Researcher: The target is human CD48 antigen, its Ig-like C2-type domain: PKPVIKIEKIEDMDDNCYLKLSCVIPGESVNYTWYGDKRPFPKELQNSVLETTLMPHNYSRCYTCQVSNSVSSKNGTVCLS

The starting nanobody is: QVQLVESGGGLVQAGGSLRLSCAASGSTFGFLLMGWYRQAPGKQRELVATIFFVSVTLYADSVKGRFTISRDNAKNTVYLQMNSLKPEDTAVYYCRHATFEEGEYTKYWGQGTQVTVSS

Co-folded model of the target and the binder:
Amino acid sequence: PKPVIKIEKIEDMDDNCYLKLSCVIPGESVNYTWYGDKRPFPKELQNSVLETTLMPHNYSRCYTCQVSNSVSSKNGTVCLS
Amino acid sequence: QVQLVESGGGLVQAGGSLRLSCAASGSTFGFLLMGWYRQAPGKQRELVATIFFVSVTLYADSVKGRFTISRDNAKNTVYLQMNSLKPEDTAVYYCRHATFEEGEYTKYWGQGTQVTVSS
């Protein structure tokens, strides 16, 4: 089955917008990789939950969560525009 | 420069309905956030409902199931349908838009429209 991305929180902040996403998949023992429009997110952010700040110079309109194990990988994507 | 004009406020009996409108005018590059906040006397302004980007909607827990936010992109207008109104919904309702504009996060507020719900 492919992962489902949920938008957990959106906060309007002074100079930017905070976004919290979760990548939901049934089962256990998967690795998570998040991608934005421009590039993969840093290794430190590769969890089932992505917390990120939308910045004027560097924001993504679509977010992809890739889940993988030793034999396969599946993607789920949510676009905010 | 963007101007936001709210309309549709007024006095209504508990259990009634109102529809608020927020028309945006002026030059914009697009909206990241389009929504409604409210402020009751003696309280801080609080989020009521927002449309994030095109279609992602979020509501305050206190209004879920009773209020519906929507938009008409051709008219640059956002609406708040308020049903099953309660006296605690009495507040000044403010339209708020925010967007990324020329590398900055630009925020706009309307002047506010009064909603009064009598018991």
């Amino acid at each position: 089955p492919k992962p489902v991305i949920k938008i957990e929180k959106i906060e309007d902040m002074d100079d930017n917008c905070y976004l919290k996403l979760s990548c939901v998949i049934p089962g256990e023992s998967v690795n998570y990789t998040w991608y934005g429009d421009k590039r993969p997110f840093p290794k430190e952010l590769q969890n089932s939950v992505l917390e990120t700040t939308l910045m004027p110079h560097n924001y993504s309109r679509c977010y992809t969560c890739q889940v993988s194990n030793s034999v396969s990988s599946k993607n789920g994507t949510v676009c905010l525009s | 420069q963007v101007q936001l004009v709210e309309s549709g406020g007024g006095l209504v009996q508990a259990g009634g309905s109102l529809r608020l409108s927020c028309a945006a005018s002026g030059s914009t590059f697009g909206f990241l956030l389009m929504g409604w906040y409210r402020q009751a006397p003696g309280k801080q302004r609080e989020l009521v409902a927002t449309i994030f980007f095109v279609s992602v909607t979020l509501y305050a827990d206190s209004v879920k199931g009773r209020f519906t936010i929507s938009r008409d992109n051709a008219k640059n207008t956002v609406y708040l349908q308020m049903n099953s109104l309660k006296p605690e919904d009495t507040a000044v309702y403010y339209c708020r838009h925010a967007t990324f504009e020329e590398g900055e996060y630009t925020k706009y507020w309307g002047q506010g429209t009064q909603v009064t719900v009598s018991s």

Modeller: All structures and binding outcomes here are computed, and none has been checked by experiment.

Researcher: Numbering each chain sequentially, the first candidate carries p.Leu33Val in CDR1 and p.Tyr105Trp in CDR3. How does it compare with the start?

Modeller: Predicted binding is weaker. Neither design settles into a reliable pose, so contacts cannot explain why. The start remains the template, the best design so far.

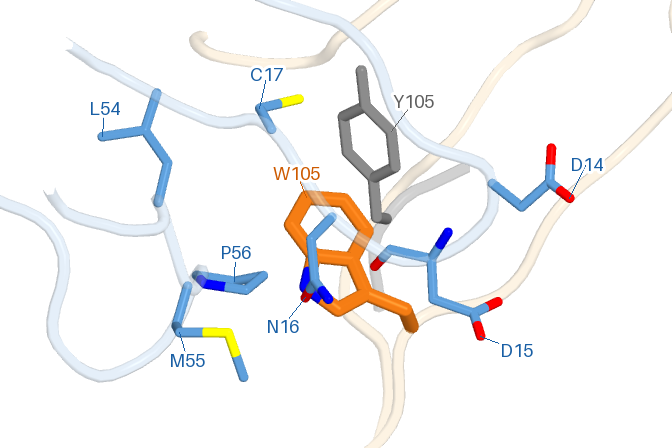
Binder edit p.Tyr105Trp near target Asp15, Asn16 and Cys17, with the old side chain gray, the new one orange and target residues blue. Each close-up shows one of several predicted models, with close polar atoms joined by dashes; the text counts only contacts that most of the models share.

Researcher: What about p.Phe100Ala, p.Tyr105Phe and p.Lys107Val, all in CDR3?

Modeller: These also weaken predicted binding and are dropped. They remove a ring, a hydroxyl and a charge, but with the pose still uncertain, no contact accounts for the result.

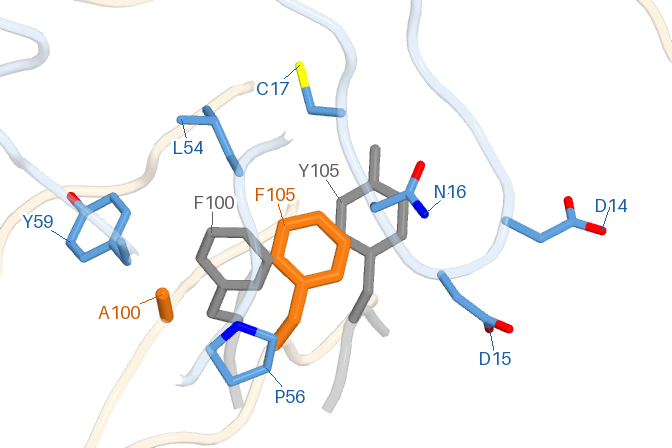
Edits p.Tyr105Phe and p.Phe100Ala near target Asn16, Pro56 and Tyr59.

Researcher: And p.Phe52Ile in CDR2?

Modeller: Predicted binding is stronger, making this the template. A credible pose appears, with Ile52 against target Ile7 and Leu19. A branched hydrocarbon suits those greasy neighbours, though without a reliable earlier pose I cannot say what held phenylalanine back.

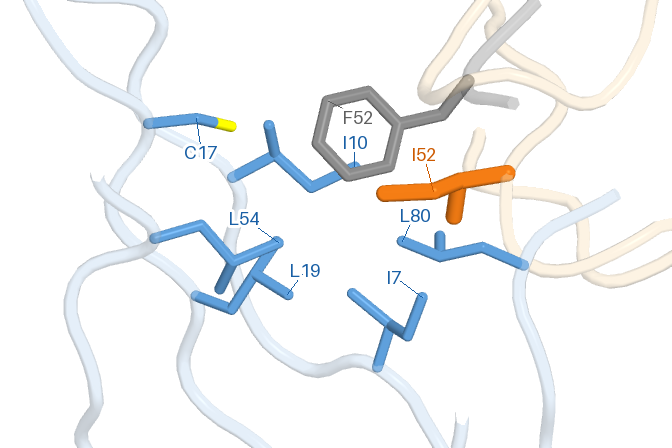
Edit p.Phe52Ile with target Ile7, Ile10 and Leu19.

Researcher: What do p.Val54Ser and p.Leu58Tyr do in the same loop?

Modeller: They strengthen predicted binding, and both carry forward. Val54 made a backbone-to-backbone hydrogen bond with target Cys79; Ser54 also bonds to that backbone and stays against target Ser81, a plausible setting for a small polar residue. Tyr58 keeps leucine's contacts with target Ile7 and Ile10 but loses Lys9. Binder Leu33 now reaches target Asp12, and binder Phe53 reaches target Leu54. Neither edit can be credited alone.

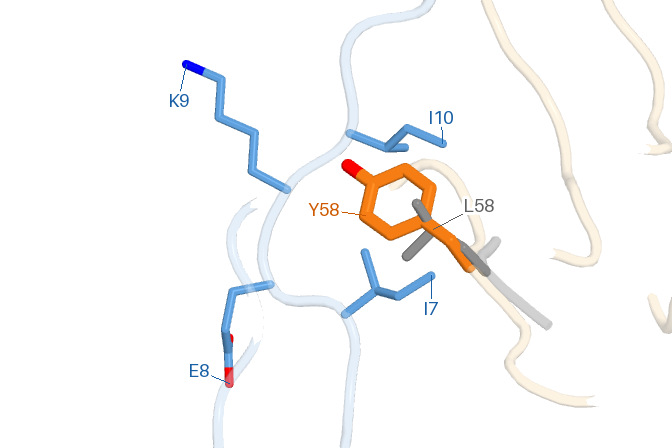
Edit p.Leu58Tyr beside target Ile7, Lys9 and Ile10.

Researcher: How do p.Phe100Ile and p.Tyr105Ala fare in CDR3?

Modeller: Predicted binding is much weaker, and the template stays. Phe100 lay against target Leu54, Met55, Pro56 and Tyr59. Tyr105 hydrogen-bonded to target Asp12 and covered Asp15, Asn16 and Cys17. The candidate has no dependable pose, suggesting that at least one ring anchors the loop.

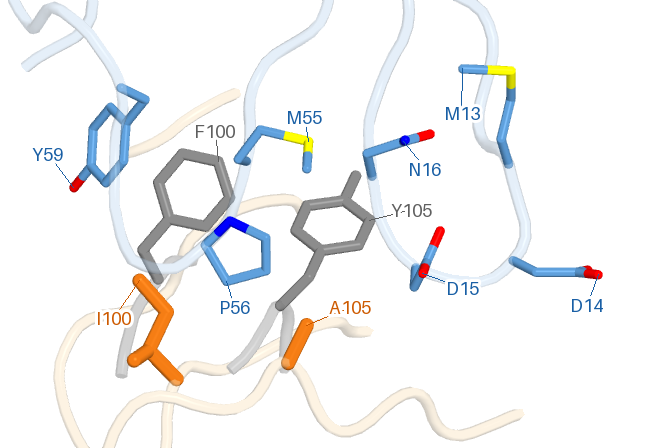
Edits p.Tyr105Ala and p.Phe100Ile near target Asp15, Asn16, Pro56 and Tyr59.

Researcher: What happens with p.Phe53Gln in CDR2?

Modeller: It makes predicted binding far weaker and is not kept. Phe53 sat among target Leu19, Leu54, Tyr63, Val78, Cys79 and Leu80. In this template, a polar amide probably cannot replace the ring in that hydrophobic patch, and the pose becomes uncertain.

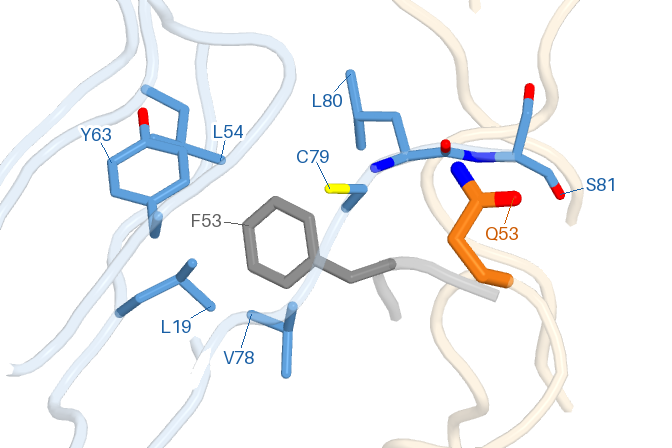
Edit p.Phe53Gln, overlaid on the template's pose, with target Leu19, Tyr63 and Leu80.

Researcher: And p.Leu32Phe in CDR1?

Modeller: Predicted binding is essentially unchanged, so the template keeps leucine. The ring retains contact with target Leu54 and Leu80 and adds Cys17, while binder Leu33 loses target Asp12. Gain and loss may cancel.

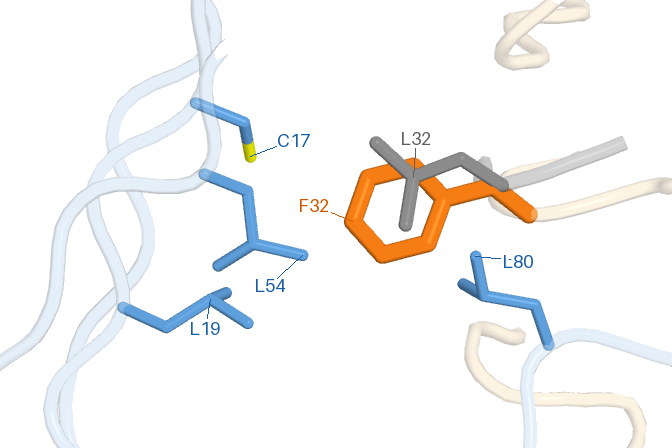
Edit p.Leu32Phe with target Cys17, Leu54 and Leu80.

Researcher: What comes of p.Phe53Arg and p.Ser55Gly in CDR2, with p.Ala98Gly in CDR3?

Modeller: Much weaker predicted binding, so none is retained. Binder Ser55 and Ala98 had no consistent target contact, whereas Phe53 occupied the hydrophobic patch. Placing a charge there could explain why no reliable pose emerges, but the glycines might also loosen the loops.

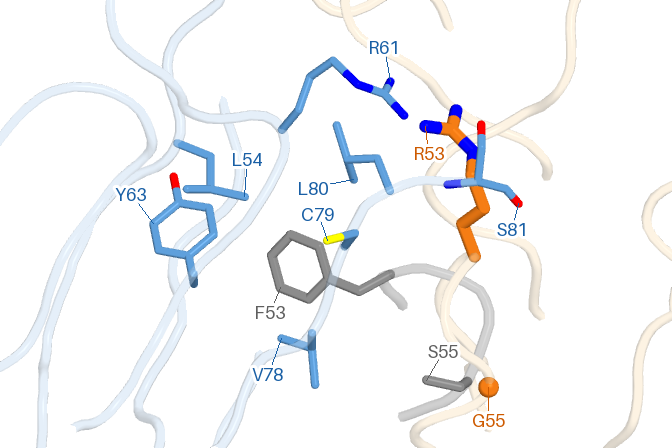
Edits p.Phe53Arg and p.Ser55Gly, overlaid on the template's pose, near target Tyr63, Val78 and Leu80.

Researcher: What about p.Tyr105Thr alone?

Modeller: Predicted binding becomes far weaker, and tyrosine stays. The model can no longer place the binder convincingly. Threonine has a hydroxyl too, but is probably too short to reach target Asp12 while covering Asp15 through Cys17.

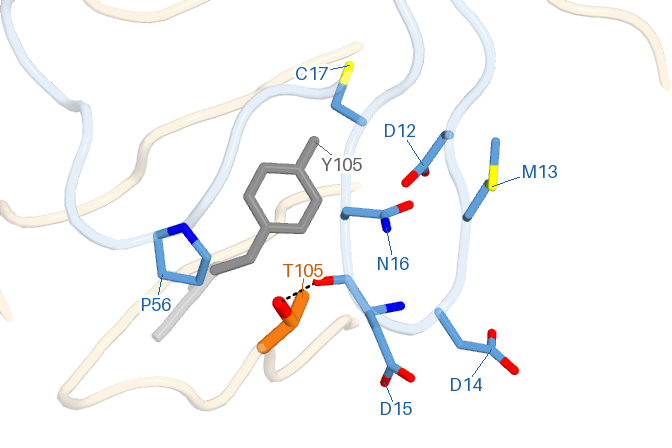
Edit p.Tyr105Thr with target Asp12, Asp15, Asn16 and Cys17.

Researcher: And p.Phe53Ile in CDR2 with p.Gly103Gln in CDR3?

Modeller: The pair leaves predicted binding much weaker and is discarded. No trustworthy pose remains. Isoleucine is hydrophobic but may not fill the space Phe53 did. Gly103 made a backbone hydrogen bond to target His57, which a side chain might disturb. Either edit could be responsible.

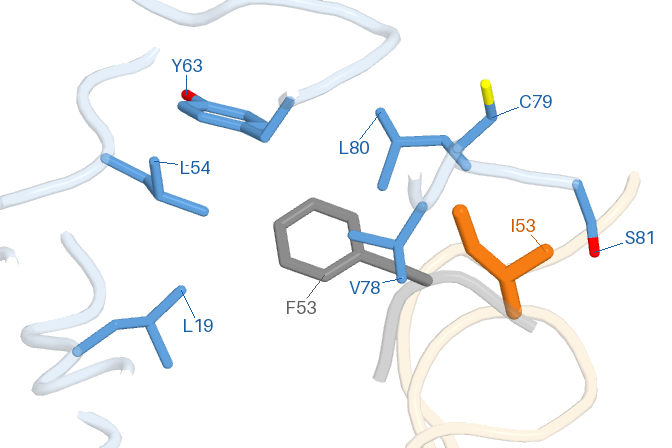
Edit p.Phe53Ile, overlaid on the template's pose, with target Leu19, Tyr63 and Leu80.

Researcher: How about p.Ile52Phe and p.Phe53Gln in CDR2, with p.Thr99Leu in CDR3?

Modeller: Predicted binding is much stronger, and this becomes the template. Phe52 keeps isoleucine's contacts with target Ile7 and Ile10 and trades Leu19 for Leu80. Gln53 gives up the hydrophobic patch, rests against target Ser81 and forms a backbone-to-backbone hydrogen bond with Leu80, as does binder Ser54. Framework Leu47 gains target Ile10. Some contacts go: binder Leu32 with target Leu54, binder Leu33 with target Asp12, and binder Lys107 with the target Asp14 backbone. Position 99 makes no lasting contact either way.

Researcher: Why would Gln53 behave differently here?

Modeller: Perhaps the restored ring at 52 takes over some hydrophobic packing, freeing the loop to pair with the target backbone. That is an inference, and an indirect effect of Leu99 remains possible.

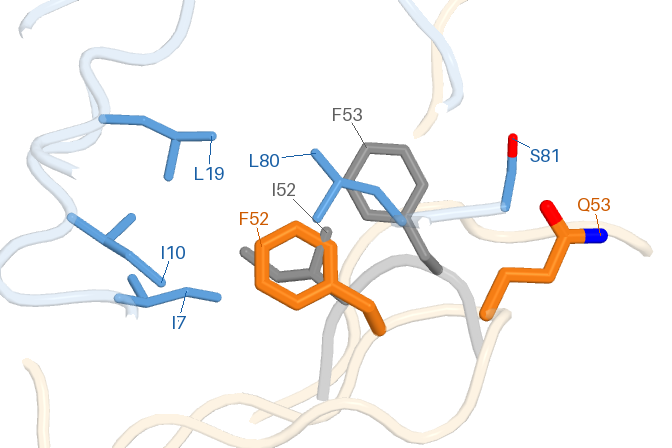
Edits p.Phe53Gln and p.Ile52Phe, with the old binder overlaid on the new pose, near target Ile7, Ile10, Leu80 and Ser81.

Researcher: What do p.Thr50Asp in CDR2 and p.Phe100Asp and p.Glu104Asp in CDR3 give?

Modeller: Far weaker predicted binding, so the template stands. The binder adopts a different pose. Thr50 touched target Ile10, while Asp50 only grazes target Asn16 and Thr53. Asp100 loses the ring's contacts with target Leu54, Met55, Pro56 and Tyr59. Glu104 merely brushed target Pro56; Asp104 forms a salt bridge with target Lys9 but approaches the like-charged Glu11. That bridge apparently cannot repay the lost packing.

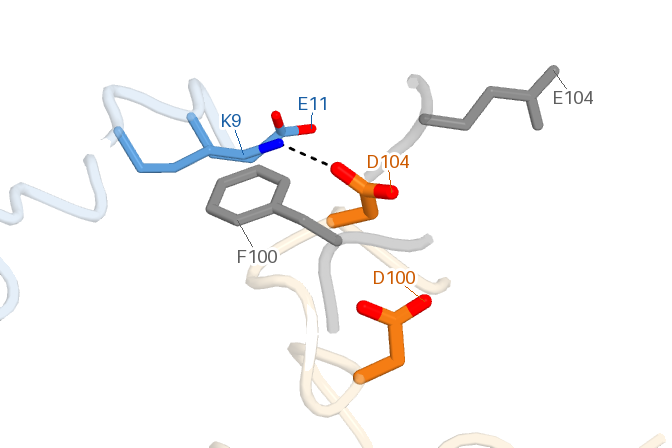
Edits p.Phe100Asp and p.Glu104Asp, with the old binder overlaid on the new pose, and target Lys9 and Glu11.

Researcher: And p.Leu32Tyr in CDR1 with p.Gly103Thr in CDR3?

Modeller: Predicted binding turns much weaker, and both are dropped. Leu32 touched target Leu80, and Gly103 skimmed target Pro56 and His57; now the pose is unreliable. Phenylalanine was tolerated at 32 in an earlier template, so tyrosine's hydroxyl or the loss of glycine's flexibility may matter more than the ring.

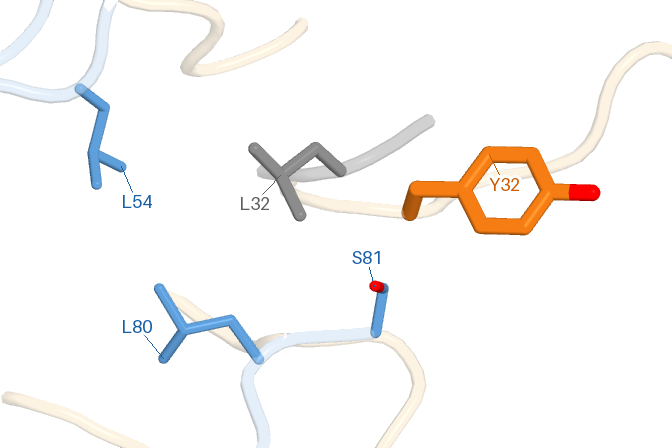
Edit p.Leu32Tyr, overlaid on the template's pose, with target Leu54, Leu80 and Ser81.

Researcher: What does p.Phe52Gly do?

Modeller: With glycine, predicted binding is far weaker, so Phe52 stays. Removing the side chain that spans target Ile7, Ile10 and Leu80 leaves no convincing pose, suggesting that this packing is an anchor.

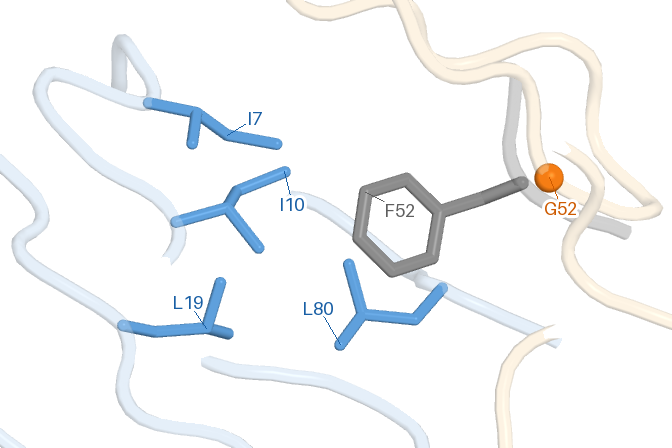
Edit p.Phe52Gly, overlaid on the template's pose, with target Ile7, Ile10 and Leu80.

Researcher: What about p.Ser54Pro in CDR2, with p.Arg96Asn and p.Phe100Tyr toward the other end of the chain in CDR3?

Modeller: Together they make predicted binding much weaker and are set aside. Ser54 bonded to the backbone of target Cys79 and Leu80, and proline has neither a hydroxyl nor a backbone NH. Asparagine cannot reproduce Arg96's salt bridge to target Asp12. Tyr100 adds a hydroxyl to the ring that lay by target Met55 and Pro56. With no reliable pose, their effects cannot be separated.

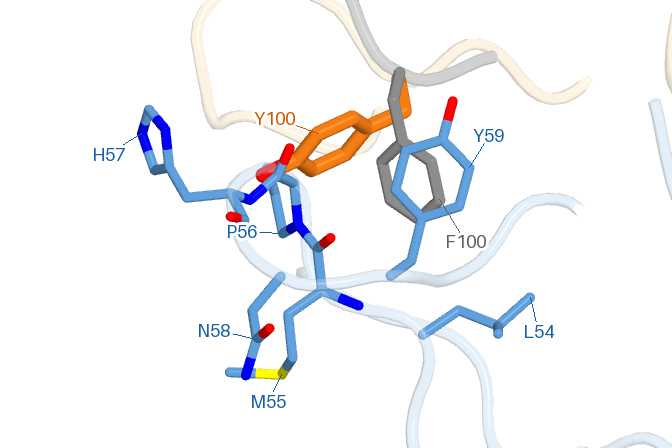
Edit p.Phe100Tyr, overlaid on the template's pose, with target Met55, Pro56 and Tyr59.

Researcher: And p.Thr50Ser and p.Phe52Tyr in CDR2, with p.Arg96Tyr in CDR3?

Modeller: Again predicted binding is far weaker, and the template is unchanged. Serine lacks the methyl of Thr50, which touched target Ile10; Tyr52 brings a hydroxyl to a greasy site; and Tyr96 has no charge for target Asp12. Any of these might explain the loss of a dependable pose.

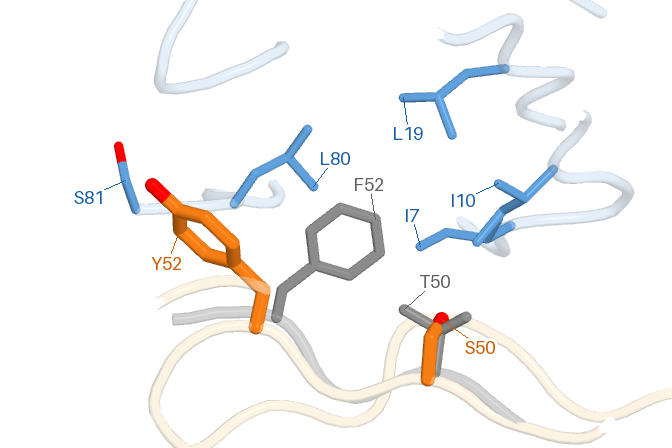
Edits p.Phe52Tyr and p.Thr50Ser, overlaid on the template's pose, near target Ile7, Ile10 and Leu80.

Researcher: How do p.Leu33Met and p.Met34Gln fare in CDR1?

Modeller: They give stronger predicted binding, and both enter the template. Leu33 only grazed target Cys17, whereas the longer, flexible Met33 settles against it. Position 34 has no consistent target contact before or after. The closer fit may help, though neither edit appears alone.

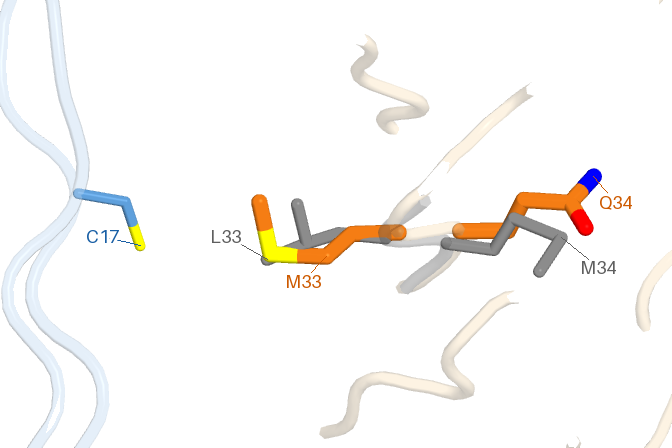
Edits p.Leu33Met and p.Met34Gln with target Cys17.

Researcher: And p.Phe52Leu?

Modeller: Predicted binding is weaker, so phenylalanine remains. Leucine keeps target Leu80 but loses Ile7 and Ile10, probably because it spans less surface. Binder Tyr37 gains a hydrogen bond to target Asp12, while binder Lys107 loses its salt bridge there.

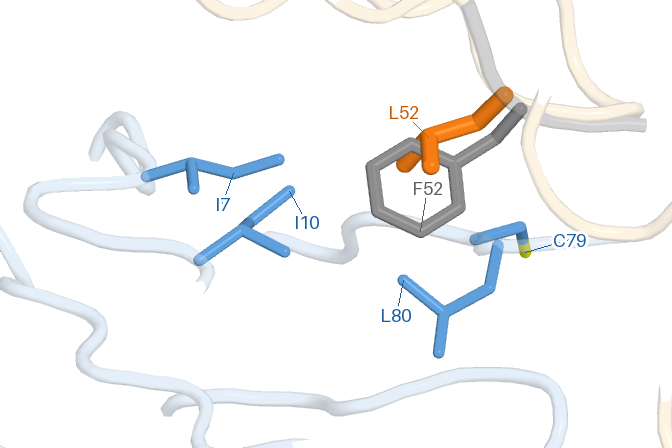
Edit p.Phe52Leu with target Ile7, Ile10 and Leu80.

Researcher: Which design is best overall?

Modeller: The template carrying p.Leu33Met, p.Met34Gln, p.Phe53Gln, p.Val54Ser, p.Leu58Tyr and p.Thr99Leu, with position 52 back to phenylalanine. Its interface is confidently modelled, and predicted binding is much stronger than at the start: QVQLVESGGGLVQAGGSLRLSCAASGSTFGFLMQGWYRQAPGKQRELVATIFQSSVTYYADSVKGRFTISRDNAKNTVYLQMNSLKPEDTAVYYCRHALFEEGEYTKYWGQGTQVTVSS

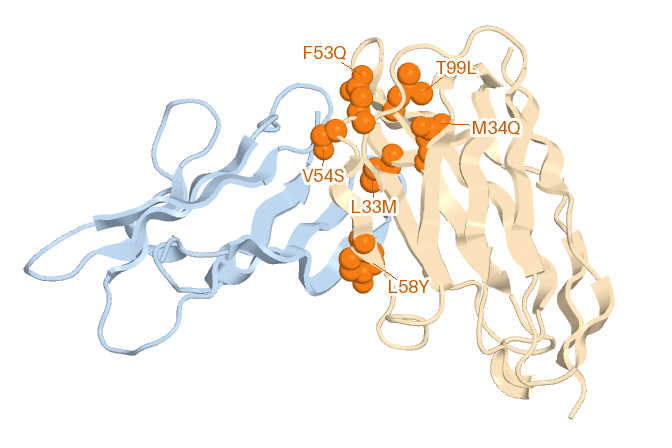
The final complex, with the target pale blue, the binder pale orange and side chains that differ from the start as orange spheres.

Researcher: What does this target want from a binder?

Modeller: The predictions favor hydrophobic cover for target Ile7, Ile10 and Leu80, centred on binder Phe52 and supported by Leu32, Leu47 and Tyr58. Beside it, binder Gln53 and Ser54 hydrogen-bond to the backbone around target Cys79 and Leu80, and binder Val56 covers target Val78. In CDR3, they favor a ring at 100 against target Met55, Pro56 and Tyr59, and tyrosine at 105, with Arg96 and Lys107 supplying positive charge around target Asp12. Binder Met33 covers target Cys17.

They disfavor shrinking Phe52 or Tyr105 in this arrangement. On less direct evidence from combined edits, avoid acids on hydrophobic patches, proline at 54, and replacing Arg96 or Gly103. Choose 52 and 53 together: glutamine at 53 is favored only in the combination that restores phenylalanine next door.